# Designing a minibinder against AlpA

The target is the prophage CP4-57 regulatory protein (AlpA) from Paenibacillus.

Target sequence: MKFSITKCTELAHEARGEVGECILSLIDEIRILREQVAASPSYPKLVGSAEVSEILGIDRRNMHHKRKTKGFPDPVLVIKSGPLWIEDAIIEFRDESDDRRRKDEDK

Starting binder sequence: SEEFKRLIVRYMQTAIDLLEVLIDHFGKNDPKKGKEAYKLLRKAERLKEMAEEAKSPVRMLELAVEADKLADEVIDKAEEILAAQ

Computed backbone of the complex, before any changes:
Amino acid sequence: MKFSITKCTELAHEARGEVGECILSLIDEIRILREQVAASPSYPKLVGSAEVSEILGIDRRNMHHKRKTKGFPDPVLVIKSGPLWIEDAIIEFRDESDDRRRKDEDK
Amino acid sequence: SEEFKRLIVRYMQTAIDLLEVLIDHFGKNDPKKGKEAYKLLRKAERLKEMAEEAKSPVRMLELAVEADKLADEVIDKAEEILAAQ
């Protein structure tokens, strides 16, 4: 059974059993929305330190120093294997750093 | 895109609605879990507002990642509260 938001609020004041079904319905809706976000063409690609170093053209061992550079993007997640960044943010940082060479010449 | 922004806003609004149900129904009977749910509610409200105001694609992507992290926390809190009943 799927409940509207208004109905869920009303049930929260009335009965625990129906409140439980309401909560489960909202959890299901959150999971559906997560899938829709993940399937969006706009959903970000995430990269770790190794991929970042490859994008920037630097040795992986220099990542600690590179991360201290002005304007370096913050990681959006930290997992057991390390920090993760949005790939496009790293590419933008690289391109801005390279703009001293007038991007028109690279065409 | 505007479509992606609306999707993120709806995603966080649904998390807000769930947290409000949890707080309203269980918050007085378990003040610790109610306080924890309220902290998540504040985060969801902030993420929704930032998504509505975001002007750059990079910012929208950052918000999408934050939204996924928060949704995991919200679902975990909801299941924890249900299991305690």

All structures and effects here are computed predictions, not experimental measurements.

## The binder's helices and a connecting loop

What happens when the starting binder takes V58I, L61Q, A71E and I75W?

Predicted binding is weaker. Polar Q61 gives up most of leucine's packing against target Y43, P44 and I86. The binder shifts: I75 lay against target I27, I30 and R31, but bulky W75 meets K2, F3, K7 and C8. Either disruption could contribute. The start remains the working design, the basis for each new mutant.

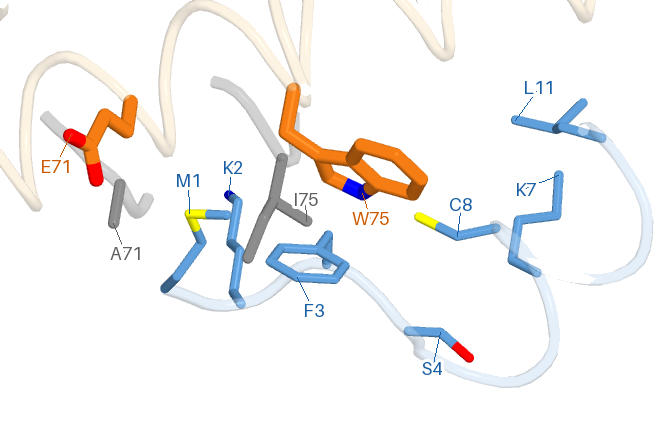
I75W and A71E near target M1, K2, F3, K7 and C8, with old side chains gray, new ones orange and target residues blue. The close-ups each come from a single predicted structure, whose polar contacts are dashed; a bond that most other predictions lack is treated as absent in the text.

How does H25N fare alone?

Predicted affinity is about the same, so H25 stays. Asparagine still touches target V19 but loses histidine's hydrogen bond to the target A12 backbone, suggesting that bond is dispensable.

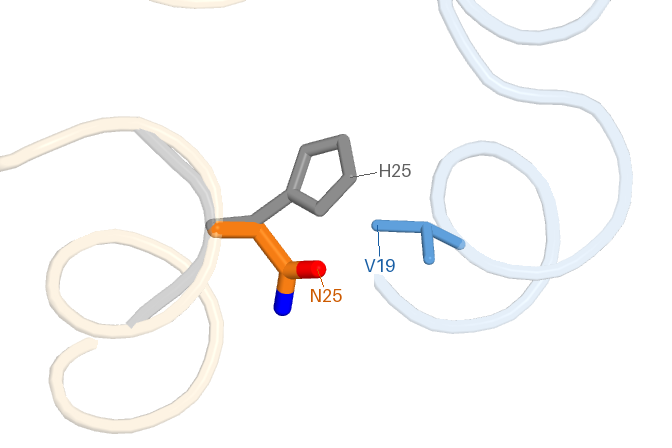
H25N beside target V19.

What does reversing a loop charge with K55D do?

It leaves predicted binding essentially unchanged and is not kept. Neither side chain makes lasting contact with the target.

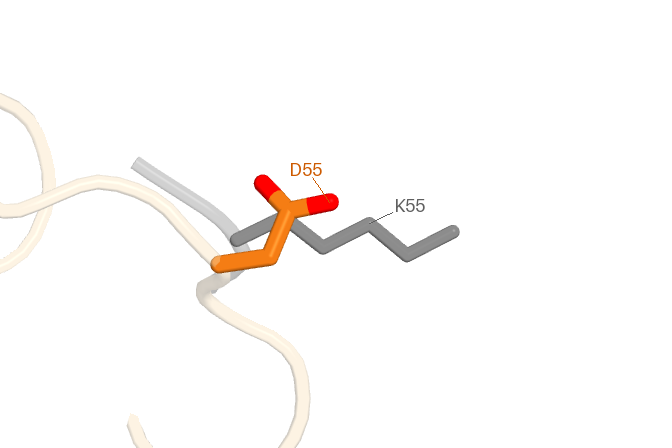
K55D, with no target residue nearby.

## Around target Y43 and I23

What follows from F4I, L7F, D17H and L61F together?

This mutant is expected to reduce affinity greatly and is dropped. Binder F4 and L7 originally share target V37, but no reliable pose emerges afterward, so contacts cannot identify the cause.

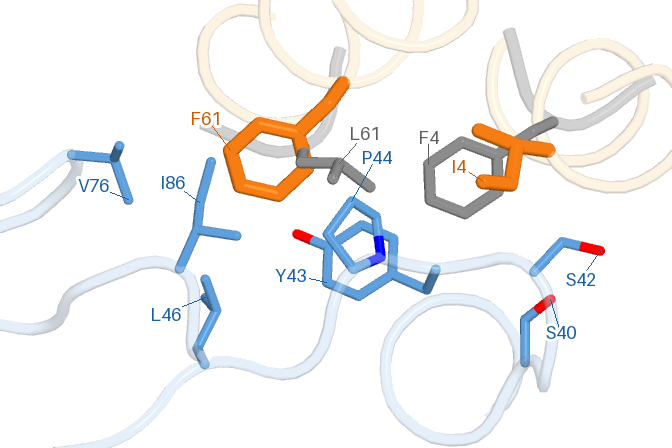
L61F and F4I near target S42, Y43, P44 and I86.

What about F4L, H25N, K43R and L61F?

Predicted binding is stronger, and this becomes the working design. F61 keeps leucine's partners, target Y43, P44 and I86, and adds L46 and V76, plausibly filling this hydrophobic patch better. L4 loses target S40, N25 loses target A12, and R43 makes no steady contact. In the shifted pose, binder D68 gains a salt bridge to target R34. This mutant alone cannot apportion the credit.

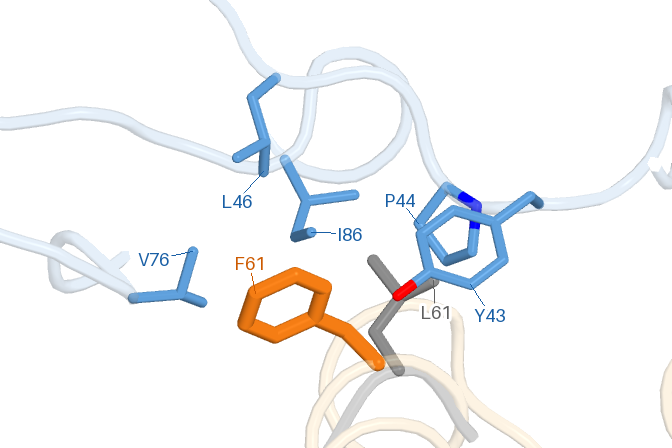
L61F among target Y43, P44, L46, V76 and I86.

How do L18F, V21M, L22E and L82I affect the design?

Predicted affinity is far lower, and they are discarded. All four original residues touch target I23, L22 only lightly. Added bulk and charge may disturb that nonpolar cluster, but there is no dependable pose to check.

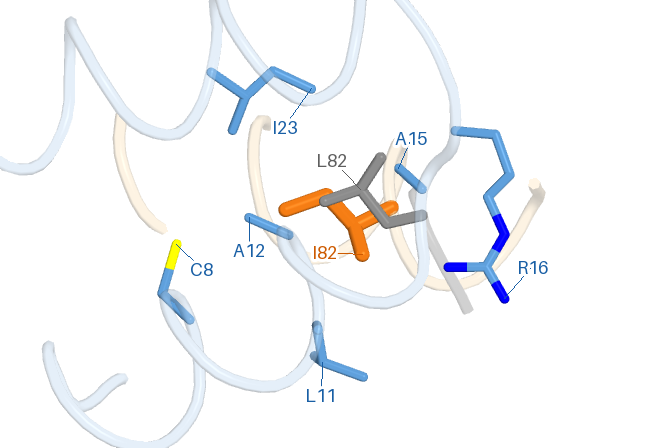
L82I near target L11, A12 and I23.

## The margins of the interface

What comes of D17R, E53K, K55D and M60L?

The set is expected to reduce affinity and is not kept. Binder position 17 trades target L26 for I5, and L60 loses methionine's faint contact with target P44. Positions 53 and 55 stay off the interface. Binder L4 and A64 also lose target Y43, which may matter.

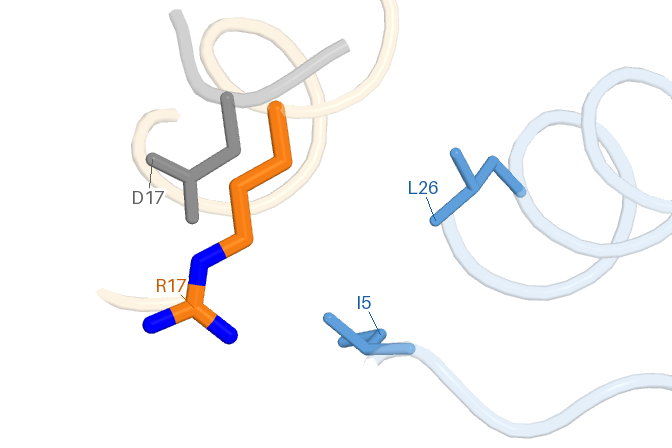
D17R with target I5 and L26.

What does the charge reversal R59E do?

Predicted affinity is higher, so E59 joins the working design. Contacts do not explain this, since neither residue steadily touches the target. A longer-range electrostatic effect is one possibility.

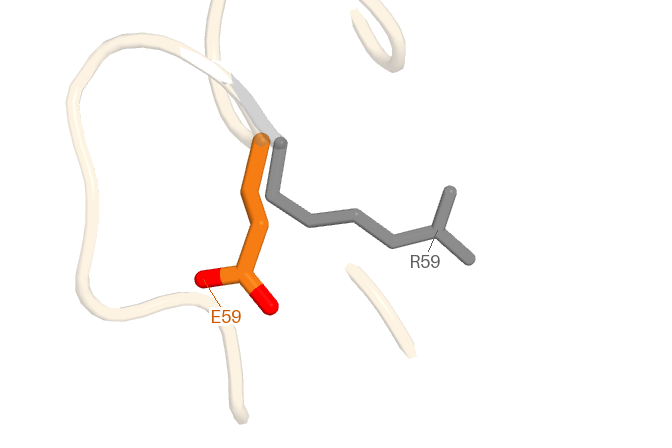
R59E, with no target residue nearby.

## Hydrophobic surfaces and target R34

What if F61L alone restores the original leucine?

Predicted binding is much weaker, so F61 stays. Leucine still reaches target Y43, P44, L46, V76 and I86, although binder P57 loses target P44. This isolates the value of phenylalanine, whose larger ring probably fits the same neighbors more snugly.

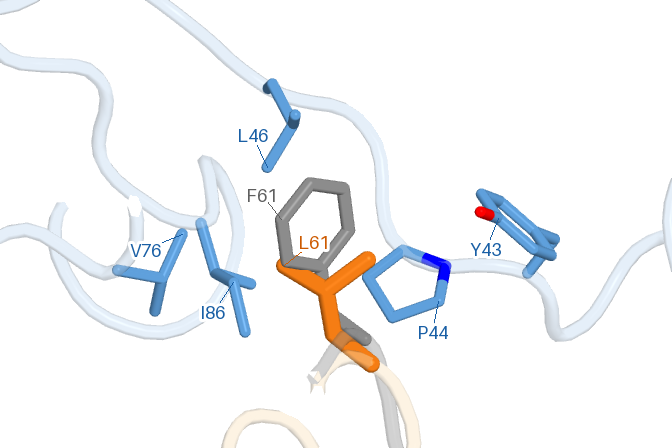
F61L among target Y43, P44, L46, V76 and I86.

How does shortening a side chain with L18V play out?

Little changes in predicted affinity, and L18 is retained. Valine keeps target L26 but loses I23 and I30, while binder T14 picks up target L26, perhaps compensating.

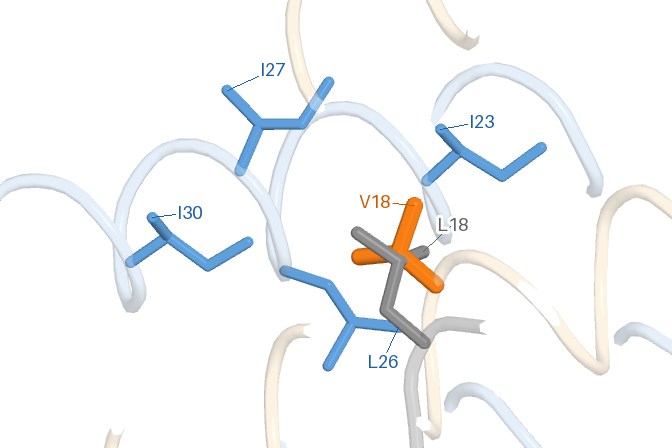
L18V near target I23, L26, I27 and I30.

And L82I on its own?

Predicted binding is similar, and L82 stays. Isoleucine holds target I23 and exchanges L24 for L11 and A12. Its tolerance here suggests that the earlier loss involving L82I depended on the accompanying substitutions.

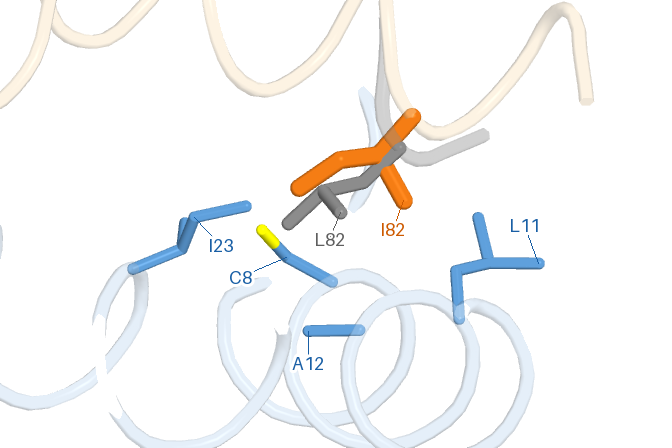
L82I near target C8, L11, A12 and I23.

What results from L7Y, Y11I, A71E and D72N?

Predicted affinity falls sharply, and none is kept. I11 loses tyrosine's hydrogen bond to target R34 and its contact with I30, while N72 replaces a salt bridge to R34 with a hydrogen bond. Binder E71 forms a new bridge to that arginine, apparently without making up the difference. Y7 keeps leucine's partners.

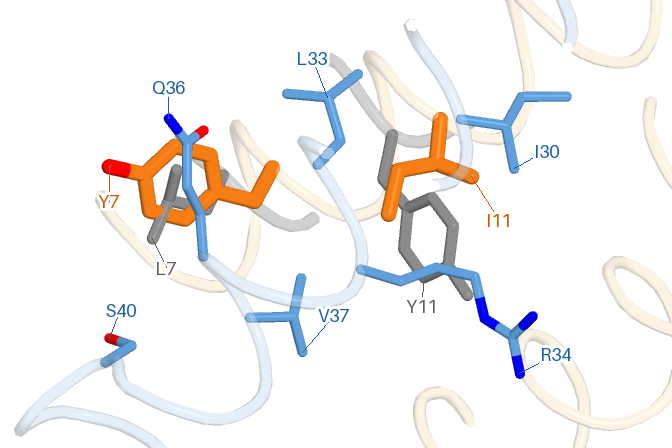
Y11I and L7Y near target I30, L33, R34, Q36 and V37.

How does the design respond to L4I, D17E, V21A and F26K?

Binding is predicted to be far weaker, so the working design stands. Binder V21 and F26 normally cover target I23, and F26 also meets V19. Shrinking one and charging the other could undermine that packing, though the mutant yields no trustworthy pose.

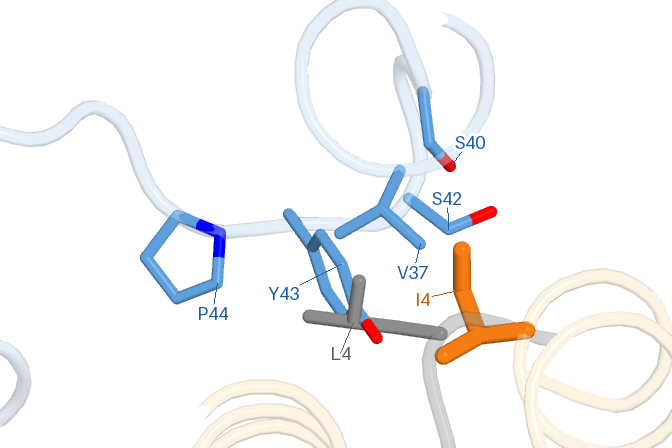
L4I near target V37, S42 and Y43.

## The target P44 patch and its surroundings

What is the effect of N25H, K32E, F61L and A67Q?

They are expected to reduce affinity and are set aside. L61 loses target V76, and binder A64 loses target Y43. H25 touches target A12 instead of V19, while E32 and Q67 have no steady partners. F61L is the likely culprit, given its effect alone.

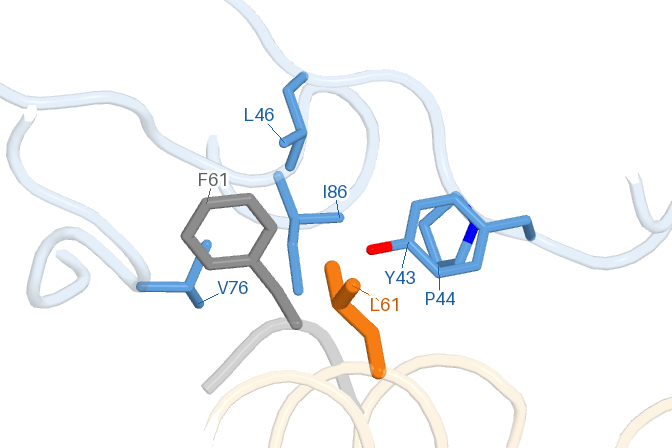
F61L with target Y43, P44, L46, V76 and I86.

Where do E3D, L4F, T14V and F61L lead?

Predicted affinity is much lower, and the mutant is dropped. F4 adds target S40 and V14 adds target L26 and L33, but L61 loses target L46 and V76. Extra contacts elsewhere seem unable to replace the ring at 61.

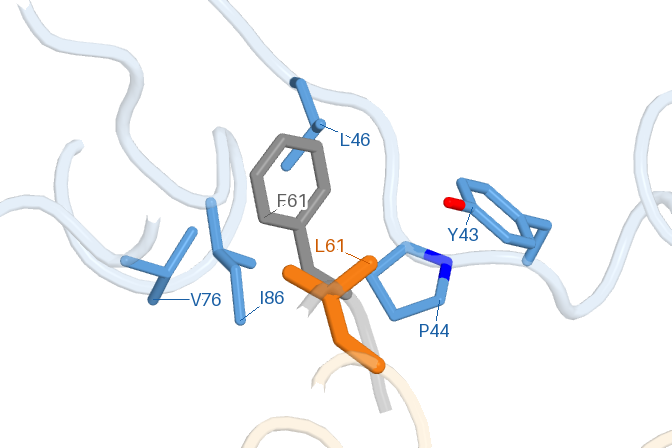
F61L beside target Y43, P44, L46, V76 and I86.

What about L4F, R43K, A51V and F61L?

A large drop in predicted affinity rules these out. The pose moves, leaving L61 with only target P44 and I86, and F4 without target V37. Binder positions 43 and 51 remain out of contact. The result again fits a preference for F61.

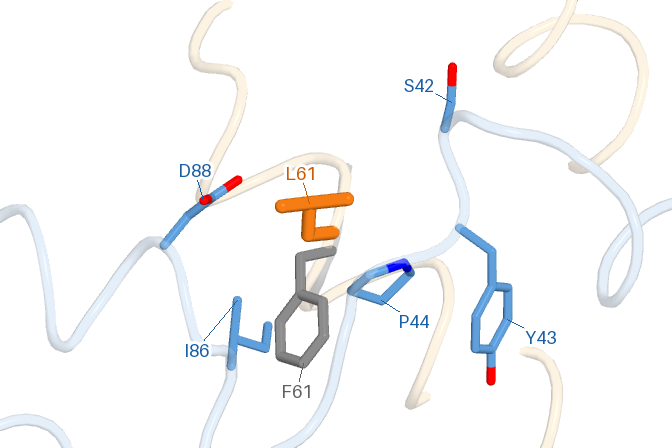
F61L near target S42, Y43, P44, I86 and D88.

How do L7I, Y11R, D17S and A64L fare?

Predicted binding is weaker, so they are not adopted. R11 hydrogen-bonds to the target I30 backbone, but loses tyrosine's bond to target R34 and puts a positive charge beside it. Repulsion may contribute. I7 keeps its partners and L64 adds target P44, while binder L4 loses target Y43.

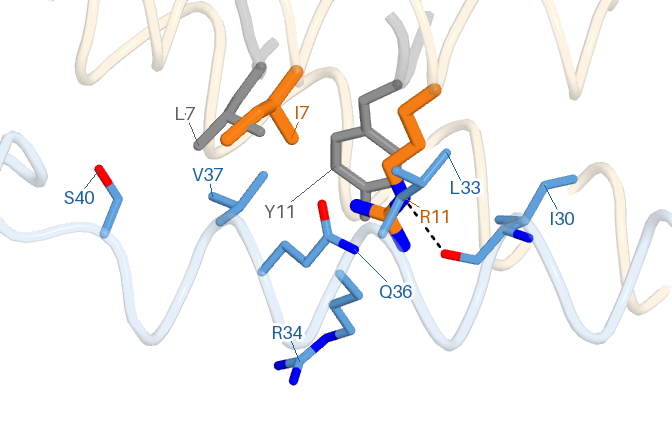
Y11R and L7I near target I30, L33, R34, Q36 and V37.

What does M60I do alone?

It is expected to reduce affinity, and M60 stays. Isoleucine rests against target P44, which methionine only grazes, so the contacts do not explain the loss. A beta-branched side chain may suit this helix less well.

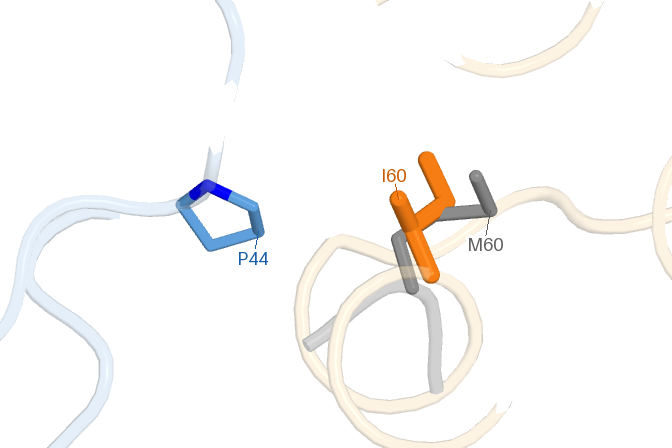
M60I beside target P44.

## What AlpA wants from a binder

The best design carries F4L, H25N, K43R, R59E and L61F. Its predicted binding is far stronger than the start's, and its interface is confidently modelled.

Final sequence: SEELKRLIVRYMQTAIDLLEVLIDNFGKNDPKKGKEAYKLLRRAERLKEMAEEAKSPVEMFELAVEADKLADEVIDKAEEILAAQ

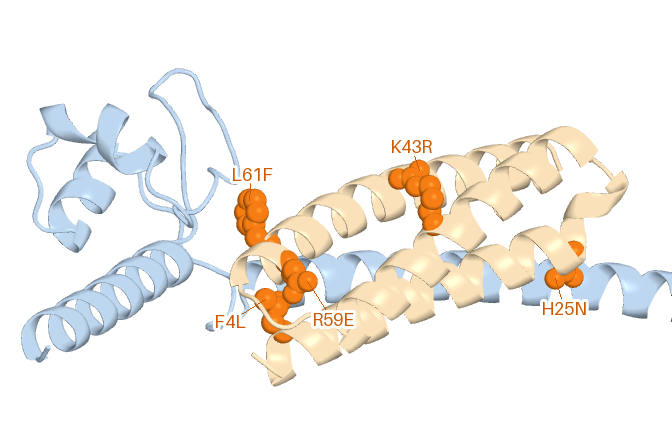
The final complex, with the target pale blue, the binder pale orange and side chains that differ from the start as orange spheres.

The predictions most clearly favor phenylalanine at binder position 61, against target Y43, P44, L46, V76 and I86. Every mutant restoring leucine has lower predicted affinity. Single substitutions also favor glutamate over arginine at 59 and methionine over isoleucine at 60, for reasons the contacts leave open.

Elsewhere the evidence comes mainly from combined substitutions and modelled contacts, so it is less certain. It favors a hydrogen-bonding tyrosine at binder position 11 and acidic residues at 68 and 72 around target R34, with binder R10 and E79 pairing with target E29 and R31. It also favors nonpolar side chains at binder positions 18, 21, 22, 26 and 82 around target I23, at 4, 7 and 8 around target V37, and at 75 against target I27 and I30. Binder positions 18, 25 and 82 tolerate modest changes.

The predictions argue against charge in the cluster around target I23, a positive residue beside target R34, and a bulky ring at binder position 75. Isoleucine at binder position 4 also deserves caution: it is never tested alone, but both mutants containing it lack a reliable pose.